# Shaping a minibinder against lachrymatory-factor synthase

The target was lachrymatory-factor synthase.

Target sequence: MATQQLESKWEGKFIANLKHPKAEQVWPLLEDFCNFHHWLPNIDACHQMNSDNKDEIIRYCASSTKPPSSSDDGEAIVKWCHEKLLTVDKIERCLSYEVLDNNIGIKSYVSTLKVLSSDGNDESRCQIEWLFVADPIDGLTLELFSGYVDSSHKAWLKILRKL

Starting binder sequence: MIRLSGSGDVPSAKIIAIEDDDDDVTMEREITIRSEDGDLEKLIEELEKVLEVLKKKLGVSIKSVEYDFPFKKKN

Predicted starting complex, target first:
């Protein structure tokens, strides 16, 4: 009997309201799926992977960190993933992608990014939503995973807020 | 604030937290745990661990915790 898998256990939604940039300034950066390194300084590598299926867009992303205590060799740890673009809606300014192969321990992870223009009563000019749905990751708790996602989005916001 | 409902299809809990980073950015986080096996005690335990971490973060306020404990109703 097959088990019921892929019911999502971990879901997160992060919503940022930005006072200064317009959606028209933010969306092109997020839409340029294979070139995040052009604006994000903490991504060491981001490029489109070669694929036999030219309809697929898969990016390789990698970042290096120095671990605080898990290794005695002092070498930087490279975390990498392959991410496949699933949908892009230029009118709604919404895209989604899934994580494929990686050395992070991710088994299933889908993310959706959306940029919205704010109403005139709001002092913000745009809103960014990040949604993820993921299976639990072996060796990682939800609170730690949420912290990693939160830190990643704050790094994005550090740049996006200045546009 | 704590809210209860029973409208979903599986037991779940959601944390909504707000953070003002500075004058030009505000953030809201929604973290949801769904219980595929209906184990409410495990769901609550996982939620409390997330709450504990969020409460320690500088500038983060818990806006609400919402529980959705549906009656086992099948179409």
């Amino acid at each position: 009997m097959a088990t019921q898998q892929l019911e999502s256990k971990w879901e997160g939604k992060f919503i940022a309201n930005l006072k200064h940039p317009k959606a028209e300034q933010v969306w092109p950066l997020l839409e340029d799926f294979c070139n995040f390194h052009h604006w994000l300084p903490n991504i060491d590598a981001c490029h489109q992977m070669n694929s036999d299926n030219k309809d697929e867009i898969i990016r390789y992303c990698a970042s290096s960190t120095k671990p605080p205590s898990s290794s005695d060799d002092g070498e930087a740890i490279v975390k990498w993933c392959h991410e496949k673009l699933l949908t892009v809606d230029k009118i709604e300014r919404c895209l989604s992608y899934e994580v494929l192969d990686n050395n992070i321990g991710i088994k299933s992870y889908v993310s959706t990014l959306k940029v919205l223009s704010s109403d005139g009563n709001d002092e913000s000019r745009c809103q960014i939503e990040w949604l993820f749905v993921a299976d639990p990751i072996d060796g990682l708790t939800l609170e730690l995973f949420s912290g990693y996602v939160d830190s990643s989005h704050k790094a994005w916001l550090k740049i996006l807020r200045k546009l | 604030m704590i809210r209860l409902s029973g409208s979903g299809d599986v037991p779940s809990a959601k944390i909504i937290a707000i953070e003002d980073d500075d004058d030009d950015v505000t953030m809201e986080r929604e973290i949801t745990i769904r219980s595929e096996d209906g184990d409410l005690e495990k769901l609550i335990e996982e939620l409390e661990k997330v709450l504990e971490v969020l409460k320690k973060k500088l500038g983060v306020s818990i806006k609400s915790v919402e529980y959705d404990f549906p009656f086992k109703k099948k179409n």

All structures and binding outcomes here were computed predictions, not measurements.

## The paired strands and the neighbouring helix

The first variant changed binder methionine 27 to isoleucine and lysine 49 to glutamate; predicted binding was enhanced. Ile27, on the binder's third strand, still rested against target Lys154 and Leu157 but gave up methionine's contact with Ala16. Glu49, on the first helix, only grazed target Thr141 and Glu143. These contacts did not explain the gain, and neither substitution was tested alone. Both entered the parent sequence, the best design so far, from which each new variant was made.

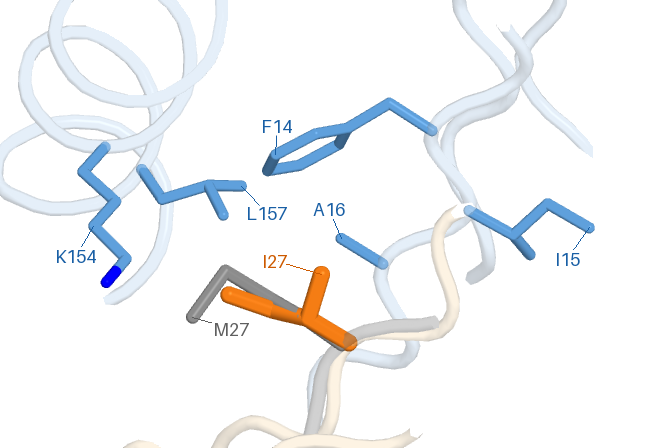
Binder methionine 27 to isoleucine near target Ala16, Lys154 and Leu157, with the old side chain gray, the new one orange and target residues blue. Here and below, any dashes link polar atoms that lie close in one sampled model; the description keeps to bonds found in a majority of the models.

Next came glutamate 28 to glycine with arginine 34 to lysine. The computed verdict was a large loss. Gly28 kept its backbone hydrogen bond to target Ile15. Arg34 had made a backbone bond to target Lys9 and a salt bridge to Glu11, whereas Lys34 held no lasting contact. Positive charge alone seemed insufficient there, although flexible glycine may also have loosened the strand.

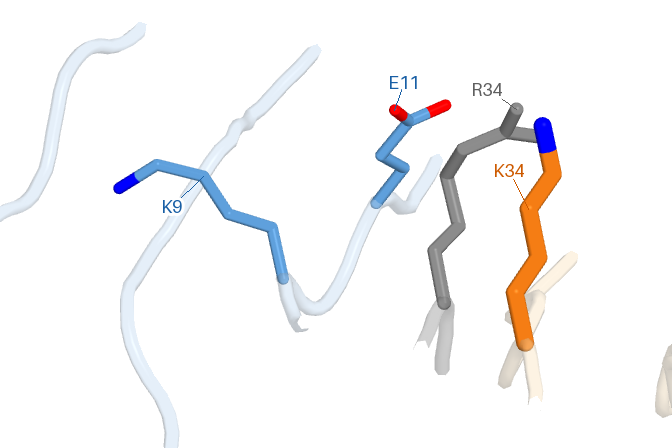
Binder arginine 34 to lysine, beside target Lys9 and Glu11.

Compared with the parent sequence, the binder carrying isoleucine 33 to aspartate and valine 50 to glutamate showed a large loss of predicted affinity. Ile33 on the strand and Val50 on the helix had both leaned on target Leu142, with Val50 also touching Glu143. The variant could not be placed reliably, plausibly because two negative charges suited neither that leucine nor its acidic neighbour.

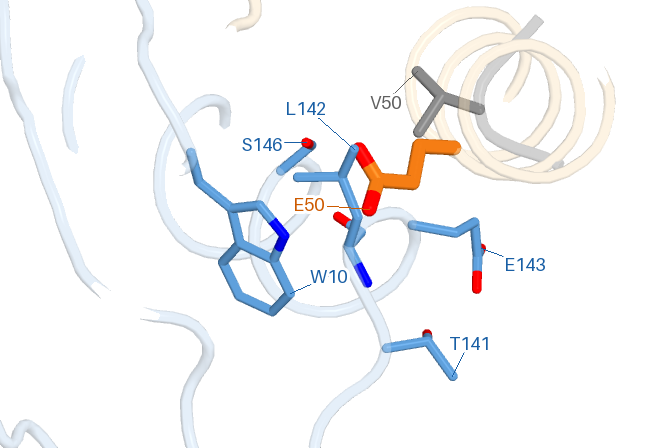
Binder valine 50 to glutamate, laid onto the parent's pose near target Trp10, Leu142 and Glu143.

The binder bearing threonine 32 to serine was predicted to underperform the parent sequence. Ser32 preserved the backbone hydrogen bond to target Glu11 but no longer packed against it, and binder Lys57 lost a salt bridge to target Asp150. Threonine's extra methyl group may have helped seat the strand in this parent.

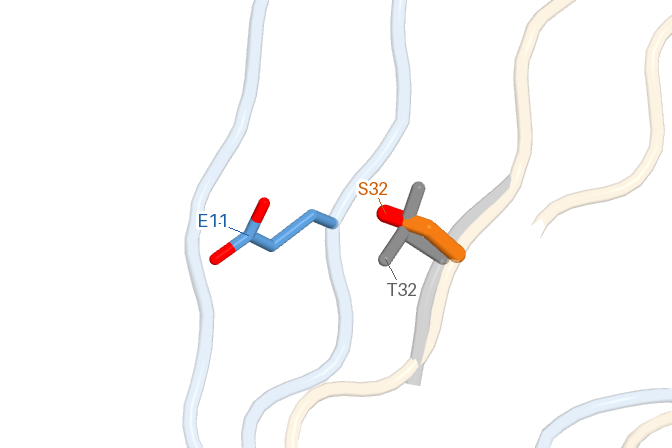
Binder threonine 32 to serine, beside target Glu11.

Judged against the parent sequence, the variant with glutamate 28 to phenylalanine and isoleucine 31 to phenylalanine had a far looser modelled hold. Glu28 had paired with the backbone of target Ile15, and Ile31 had nestled against target Leu142. No dependable bound arrangement emerged, so crowding by the aromatic rings remained only a possibility.

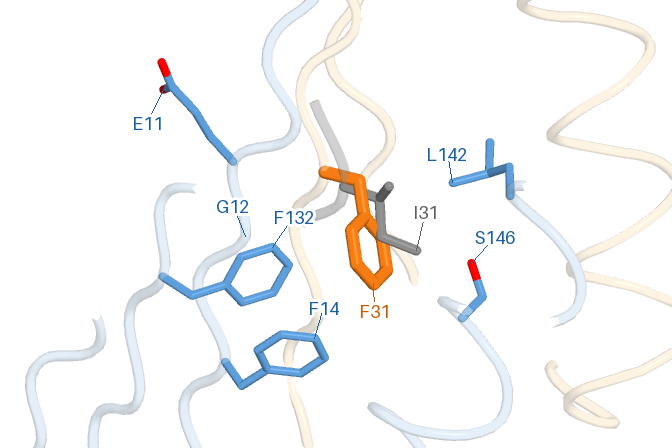
Binder isoleucine 31 to phenylalanine, among target Phe14, Phe132, Leu142 and Ser146.

Another variant changed glutamate 19 to methionine, arginine 29 to proline and glutamate 30 to proline; predicted binding was greatly diminished. In the parent, Glu19 on the second strand formed a salt bridge with target Lys154, Arg29 formed one with target Asp150, and Glu30 paired with the backbone of target Lys13. The variant's position was uncertain. Proline lacks a backbone amide hydrogen and fits strands poorly, so disrupted pairing probably compounded the removal of the charges.

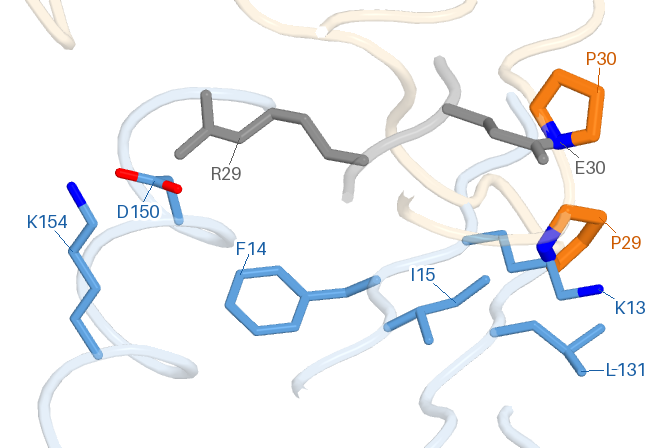
Binder arginine 29 and glutamate 30 to prolines, laid onto the parent's pose near target Lys13, Phe14 and Asp150.

For threonine 26 to tryptophan with glutamate 28 to leucine, the computed verdict was a large loss. Thr26 had made both a backbone bond and a further hydrogen bond to target Asn17, while Glu28 paired with target Ile15. The variant gave no trustworthy complex. Bulky, nonpolar tryptophan may have been a poor replacement for a small hydroxyl-bearing residue, but its effect could not be separated from leucine's.

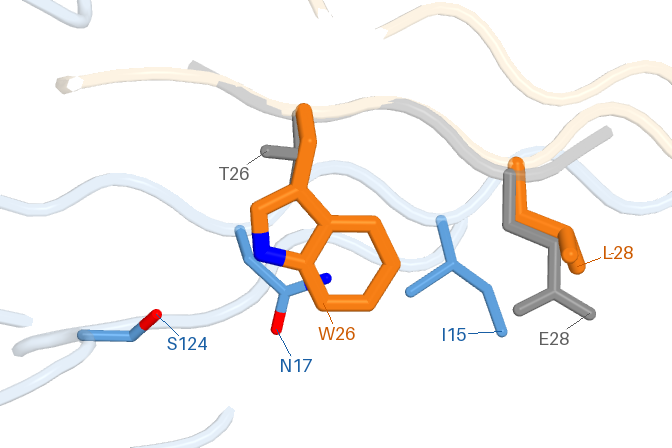
Binder threonine 26 to tryptophan and glutamate 28 to leucine, near target Ile15 and Asn17.

## The charged flanks of the third strand

In comparison to the parent sequence, the binder carrying aspartate 21 to leucine, glutamate 28 to tyrosine and arginine 34 to leucine showed a steep drop in predicted affinity. Leu21 traded a salt bridge with target Arg161 for packing against Lys154. Tyr28 added packing against target Ile15, while Leu34 still touched target Glu11 but could not form a salt bridge. Both retained their backbone bonds, suggesting that strand pairing and extra packing could not make up for the charged side chains removed.

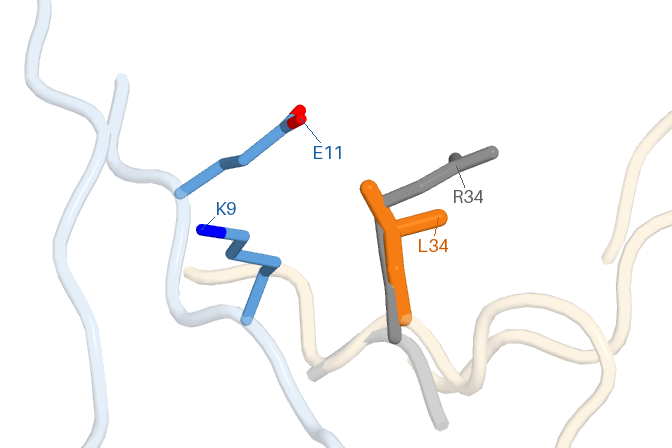
Binder arginine 34 to leucine, beside target Lys9 and Glu11.

The binder bearing glutamate 19 to valine, arginine 34 to asparagine and glutamate 49 to methionine fell far short of the parent sequence in the prediction. Glu49 had only skimmed the target, but Glu19 and Arg34 had formed salt bridges with target Lys154 and Glu11, respectively. Their removal was a plausible cause, though the variant's placement was too uncertain to reveal new contacts.

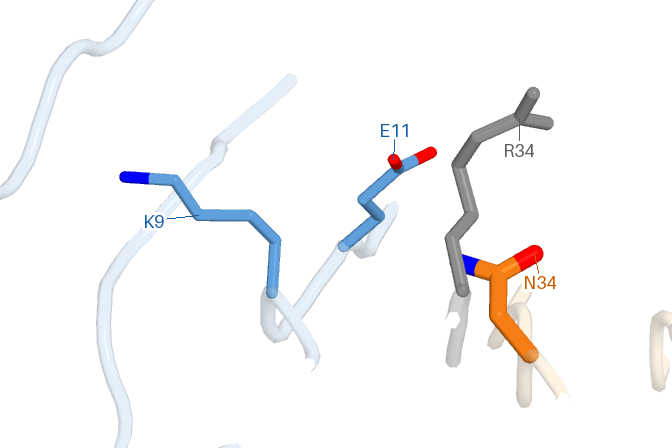
Binder arginine 34 to asparagine, beside target Lys9 and Glu11.

Set against the parent sequence, the aspartate 24 to glycine variant had a much looser predicted hold. This loop position kept its backbone bond to target Lys19 but lost its packing against target Lys19 and His20 and its salt bridge to Arg161. As a lone substitution, it pointed to the value of the aspartate side chain, although glycine's flexibility could also have contributed.

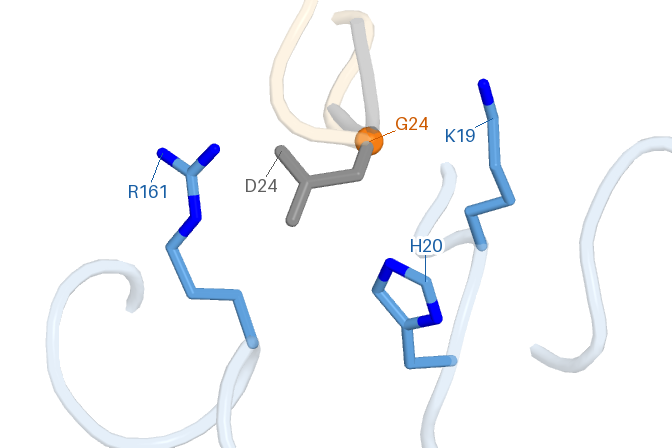
Binder aspartate 24 to glycine, near target Lys19, His20 and Arg161.

## Facing the target's helical surface

A variant changed valine 53 to alanine; predicted binding was enhanced. This residue on the binder's first helix lay against target Glu143 both before and after, so the contacts offered no clear explanation. Alanine generally suits helices better than branched valine and may have eased the fit. Ala53 was carried into the parent sequence.

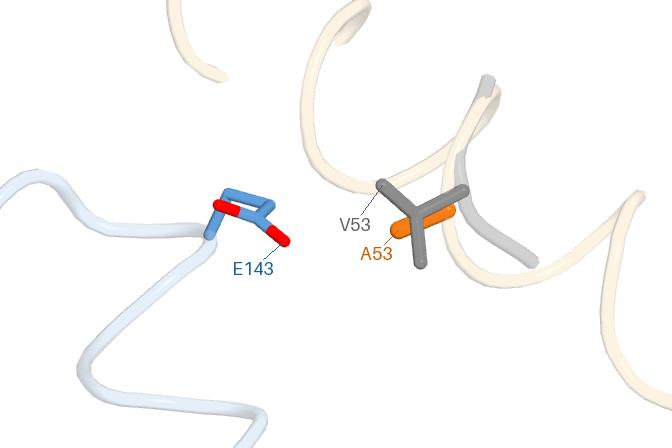
Binder valine 53 to alanine, beside target Glu143.

Isoleucine 31 to phenylalanine was then assessed alone. The computed verdict was a large loss. Ile31 had touched both Phe14 and Leu142 of the target, whereas Phe31 kept only Phe14. Binder Ile33 also lost contact with target Trp10, and binder Val50 with target Glu143. The larger ring probably disturbed the surrounding packing, making shape as important here as hydrophobicity.

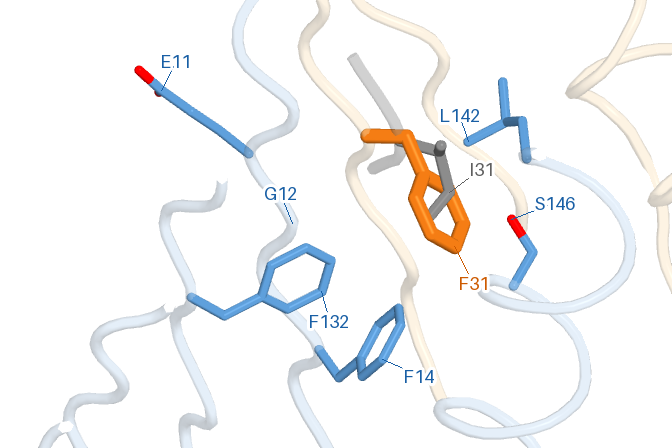
Binder isoleucine 31 to phenylalanine, near target Phe14, Phe132 and Leu142.

Relative to the parent sequence, the binder carrying glutamate 19 to glutamine, isoleucine 27 to glutamate and isoleucine 31 to tyrosine showed a large loss of expected affinity. The substitutions removed the charge paired with target Lys154, put an acid where Ile27 had met target Leu157, and again placed a ring at position 31. Any of these might have explained why no convincing bound structure emerged.

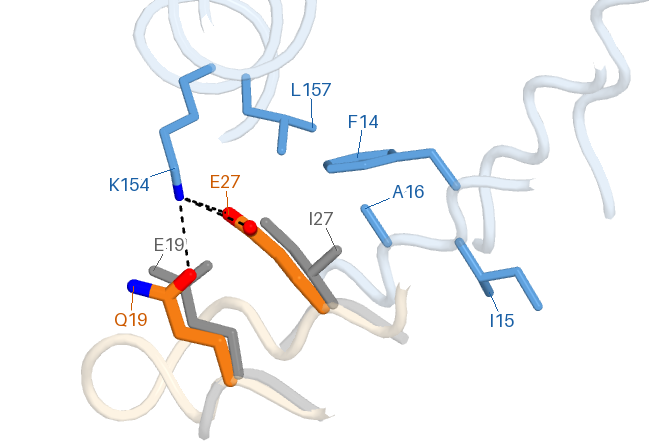
Binder isoleucine 27 to glutamate and glutamate 19 to glutamine, near target Ala16, Lys154 and Leu157.

The binder bearing isoleucine 16 to serine, aspartate 21 to leucine and glutamate 45 to lysine was predicted to outperform the parent sequence. Positions 16 and 45, on the second strand and first helix, had no persistent target contact before or after. Leu21 gave up the salt bridge to target Arg161 and only brushed Lys154. Elsewhere, binder Glu28 gained a hydrogen bond to target Asn17, while binder Asp24 stopped packing against target His20.

These shifts did not clearly account for the gain, but the result suggested that Leu21 had not been the main problem when combined with Tyr28 and Leu34. All three new substitutions were carried forward.

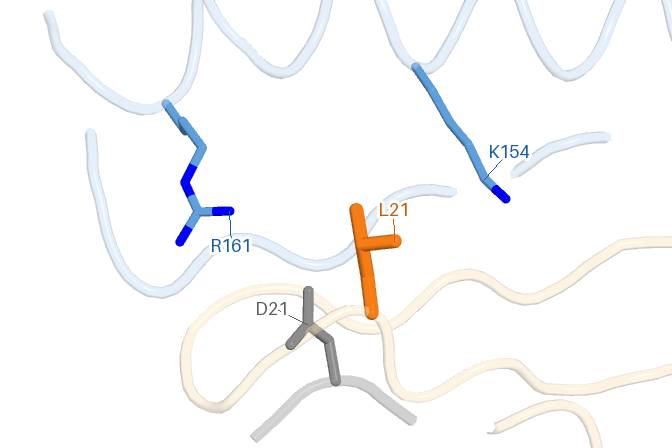
Binder aspartate 21 to leucine, near target Lys154 and Arg161.

## The third strand and the surrounding scaffold

Judged against this parent sequence, the variant with isoleucine 18 to serine, threonine 32 to serine and glycine 59 to asparagine had a modelled hold neither firmer nor looser. Positions 18 and 59 made no lasting target contact, and Ser32 kept the backbone bond to target Glu11. Gains elsewhere, including a hydrogen bond from binder Asp24 to target His20, may have balanced losses such as that from binder Glu28 to target Asn17. In this parent, Thr32 already lacked its earlier packing against Glu11, perhaps leaving serine less to lose.

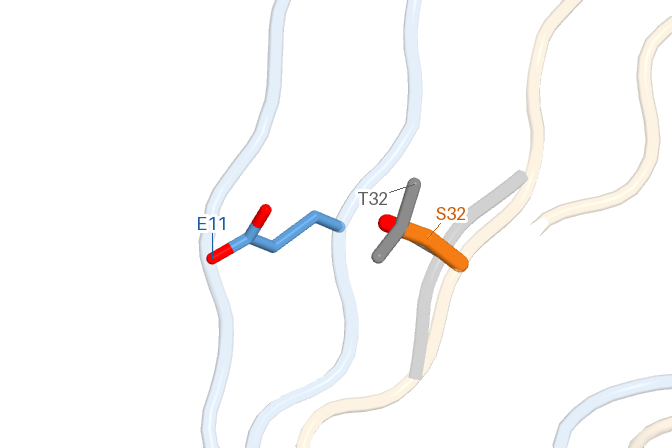
Binder threonine 32 to serine, opposite target Glu11.

Another variant changed leucine 4 to tyrosine, threonine 32 to serine and leucine 47 to isoleucine; predicted binding was preserved. Tyr4, on the first strand, did not steadily engage the target, Ser32 stayed paired with target Glu11, and Ile47 on the helix lightly touched target Leu142. Binder Ile31 gained contact with target Ser146 and binder Glu46 bonded to the backbone of Leu142, while binder Arg34 lost its packing against Glu11. The parent sequence was retained.

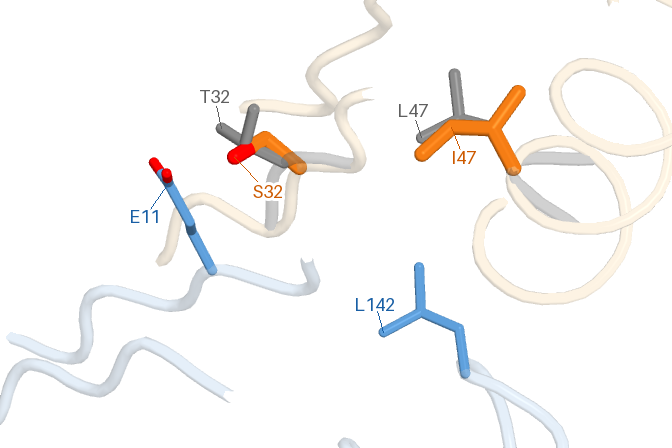
Binder threonine 32 to serine and leucine 47 to isoleucine, with target Glu11 and Leu142.

For arginine 29 to leucine, the computed verdict was a large loss. Leu29 still lay against target Phe14 but could not replace the salt bridge to Asp150. Along the strand, binder Thr26 lost a hydrogen bond to target Asn17, and binder Ile31 lost contact with target Leu142. Arginine apparently did two jobs, packing with its long stem and anchoring the strand to the target's helix with its charged tip.

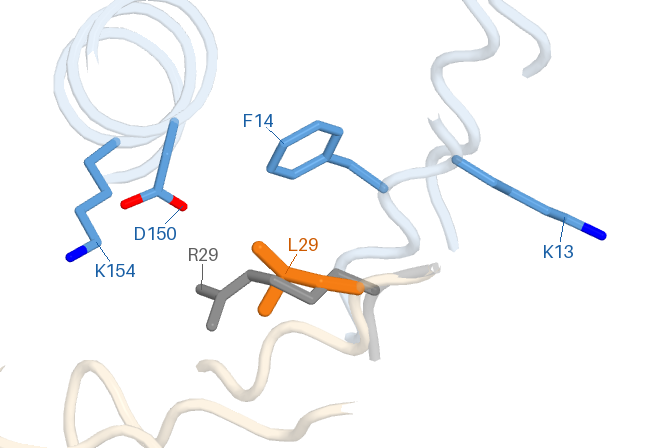
Binder arginine 29 to leucine, near target Phe14, Asp150 and Lys154.

Compared with the parent sequence, the binder carrying leucine 4 to tyrosine and threonine 32 to serine showed essentially no change in predicted affinity. Ser32 kept its backbone bond to target Glu11, and Tyr4 again found no stable partner. The shifts at binder Ile31, Glu46 and Arg34 recurred without Ile47, suggesting that it had contributed little. Neither substitution was adopted.

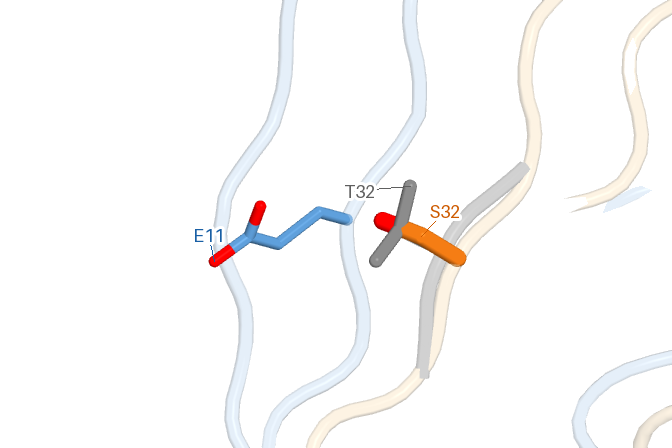
Binder threonine 32 to serine, next to target Glu11.

## The whole interface

The best design combined isoleucine 16 to serine, aspartate 21 to leucine, methionine 27 to isoleucine, glutamate 45 to lysine, lysine 49 to glutamate and valine 53 to alanine. It was predicted to bind far better than the starting design, with a confidently modelled interface.

Final binder sequence: MIRLSGSGDVPSAKISAIEDLDDDVTIEREITIRSEDGDLEKLIKELEEVLEALKKKLGVSIKSVEYDFPFKKKN

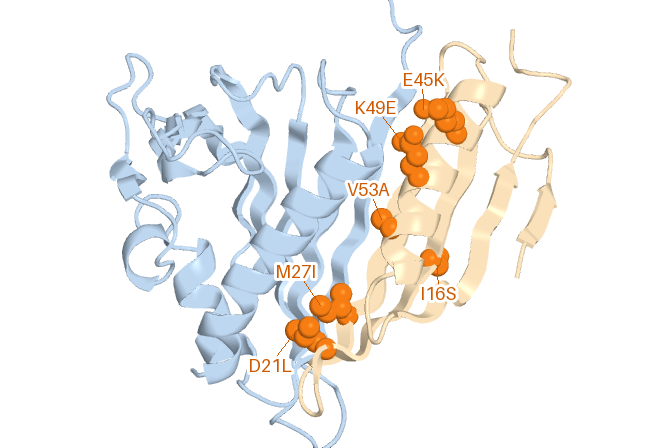
The whole final complex, with the target pale blue, the binder pale orange and side chains differing from the start as orange spheres.

The predictions favored an unbroken ladder of backbone hydrogen bonds, joining binder positions 24, 26, 28, 30, 32 and 34 to target Lys19, Asn17, Ile15, Lys13, Glu11 and Lys9. Along it, they favored complementary charges: binder Asp24 for target Arg161, Arg29 for target Asp150 and Arg34 for target Glu11. Single substitutions supported the first two, whereas the evidence for Arg34, and for keeping binder Glu19, Thr26 and Glu28, came only from combined changes.

For packing, they favored moderately sized aliphatic side chains, with binder Ile27 against target Leu157 and binder Ile31, Ile33 and Val50 around target Leu142, plus a small alanine at position 53 beside target Glu143. They disfavored an aromatic ring at 31, glycine at 24 and leucine at 29, as well as variants that put prolines in the paired strand or acids at its hydrophobic contacts.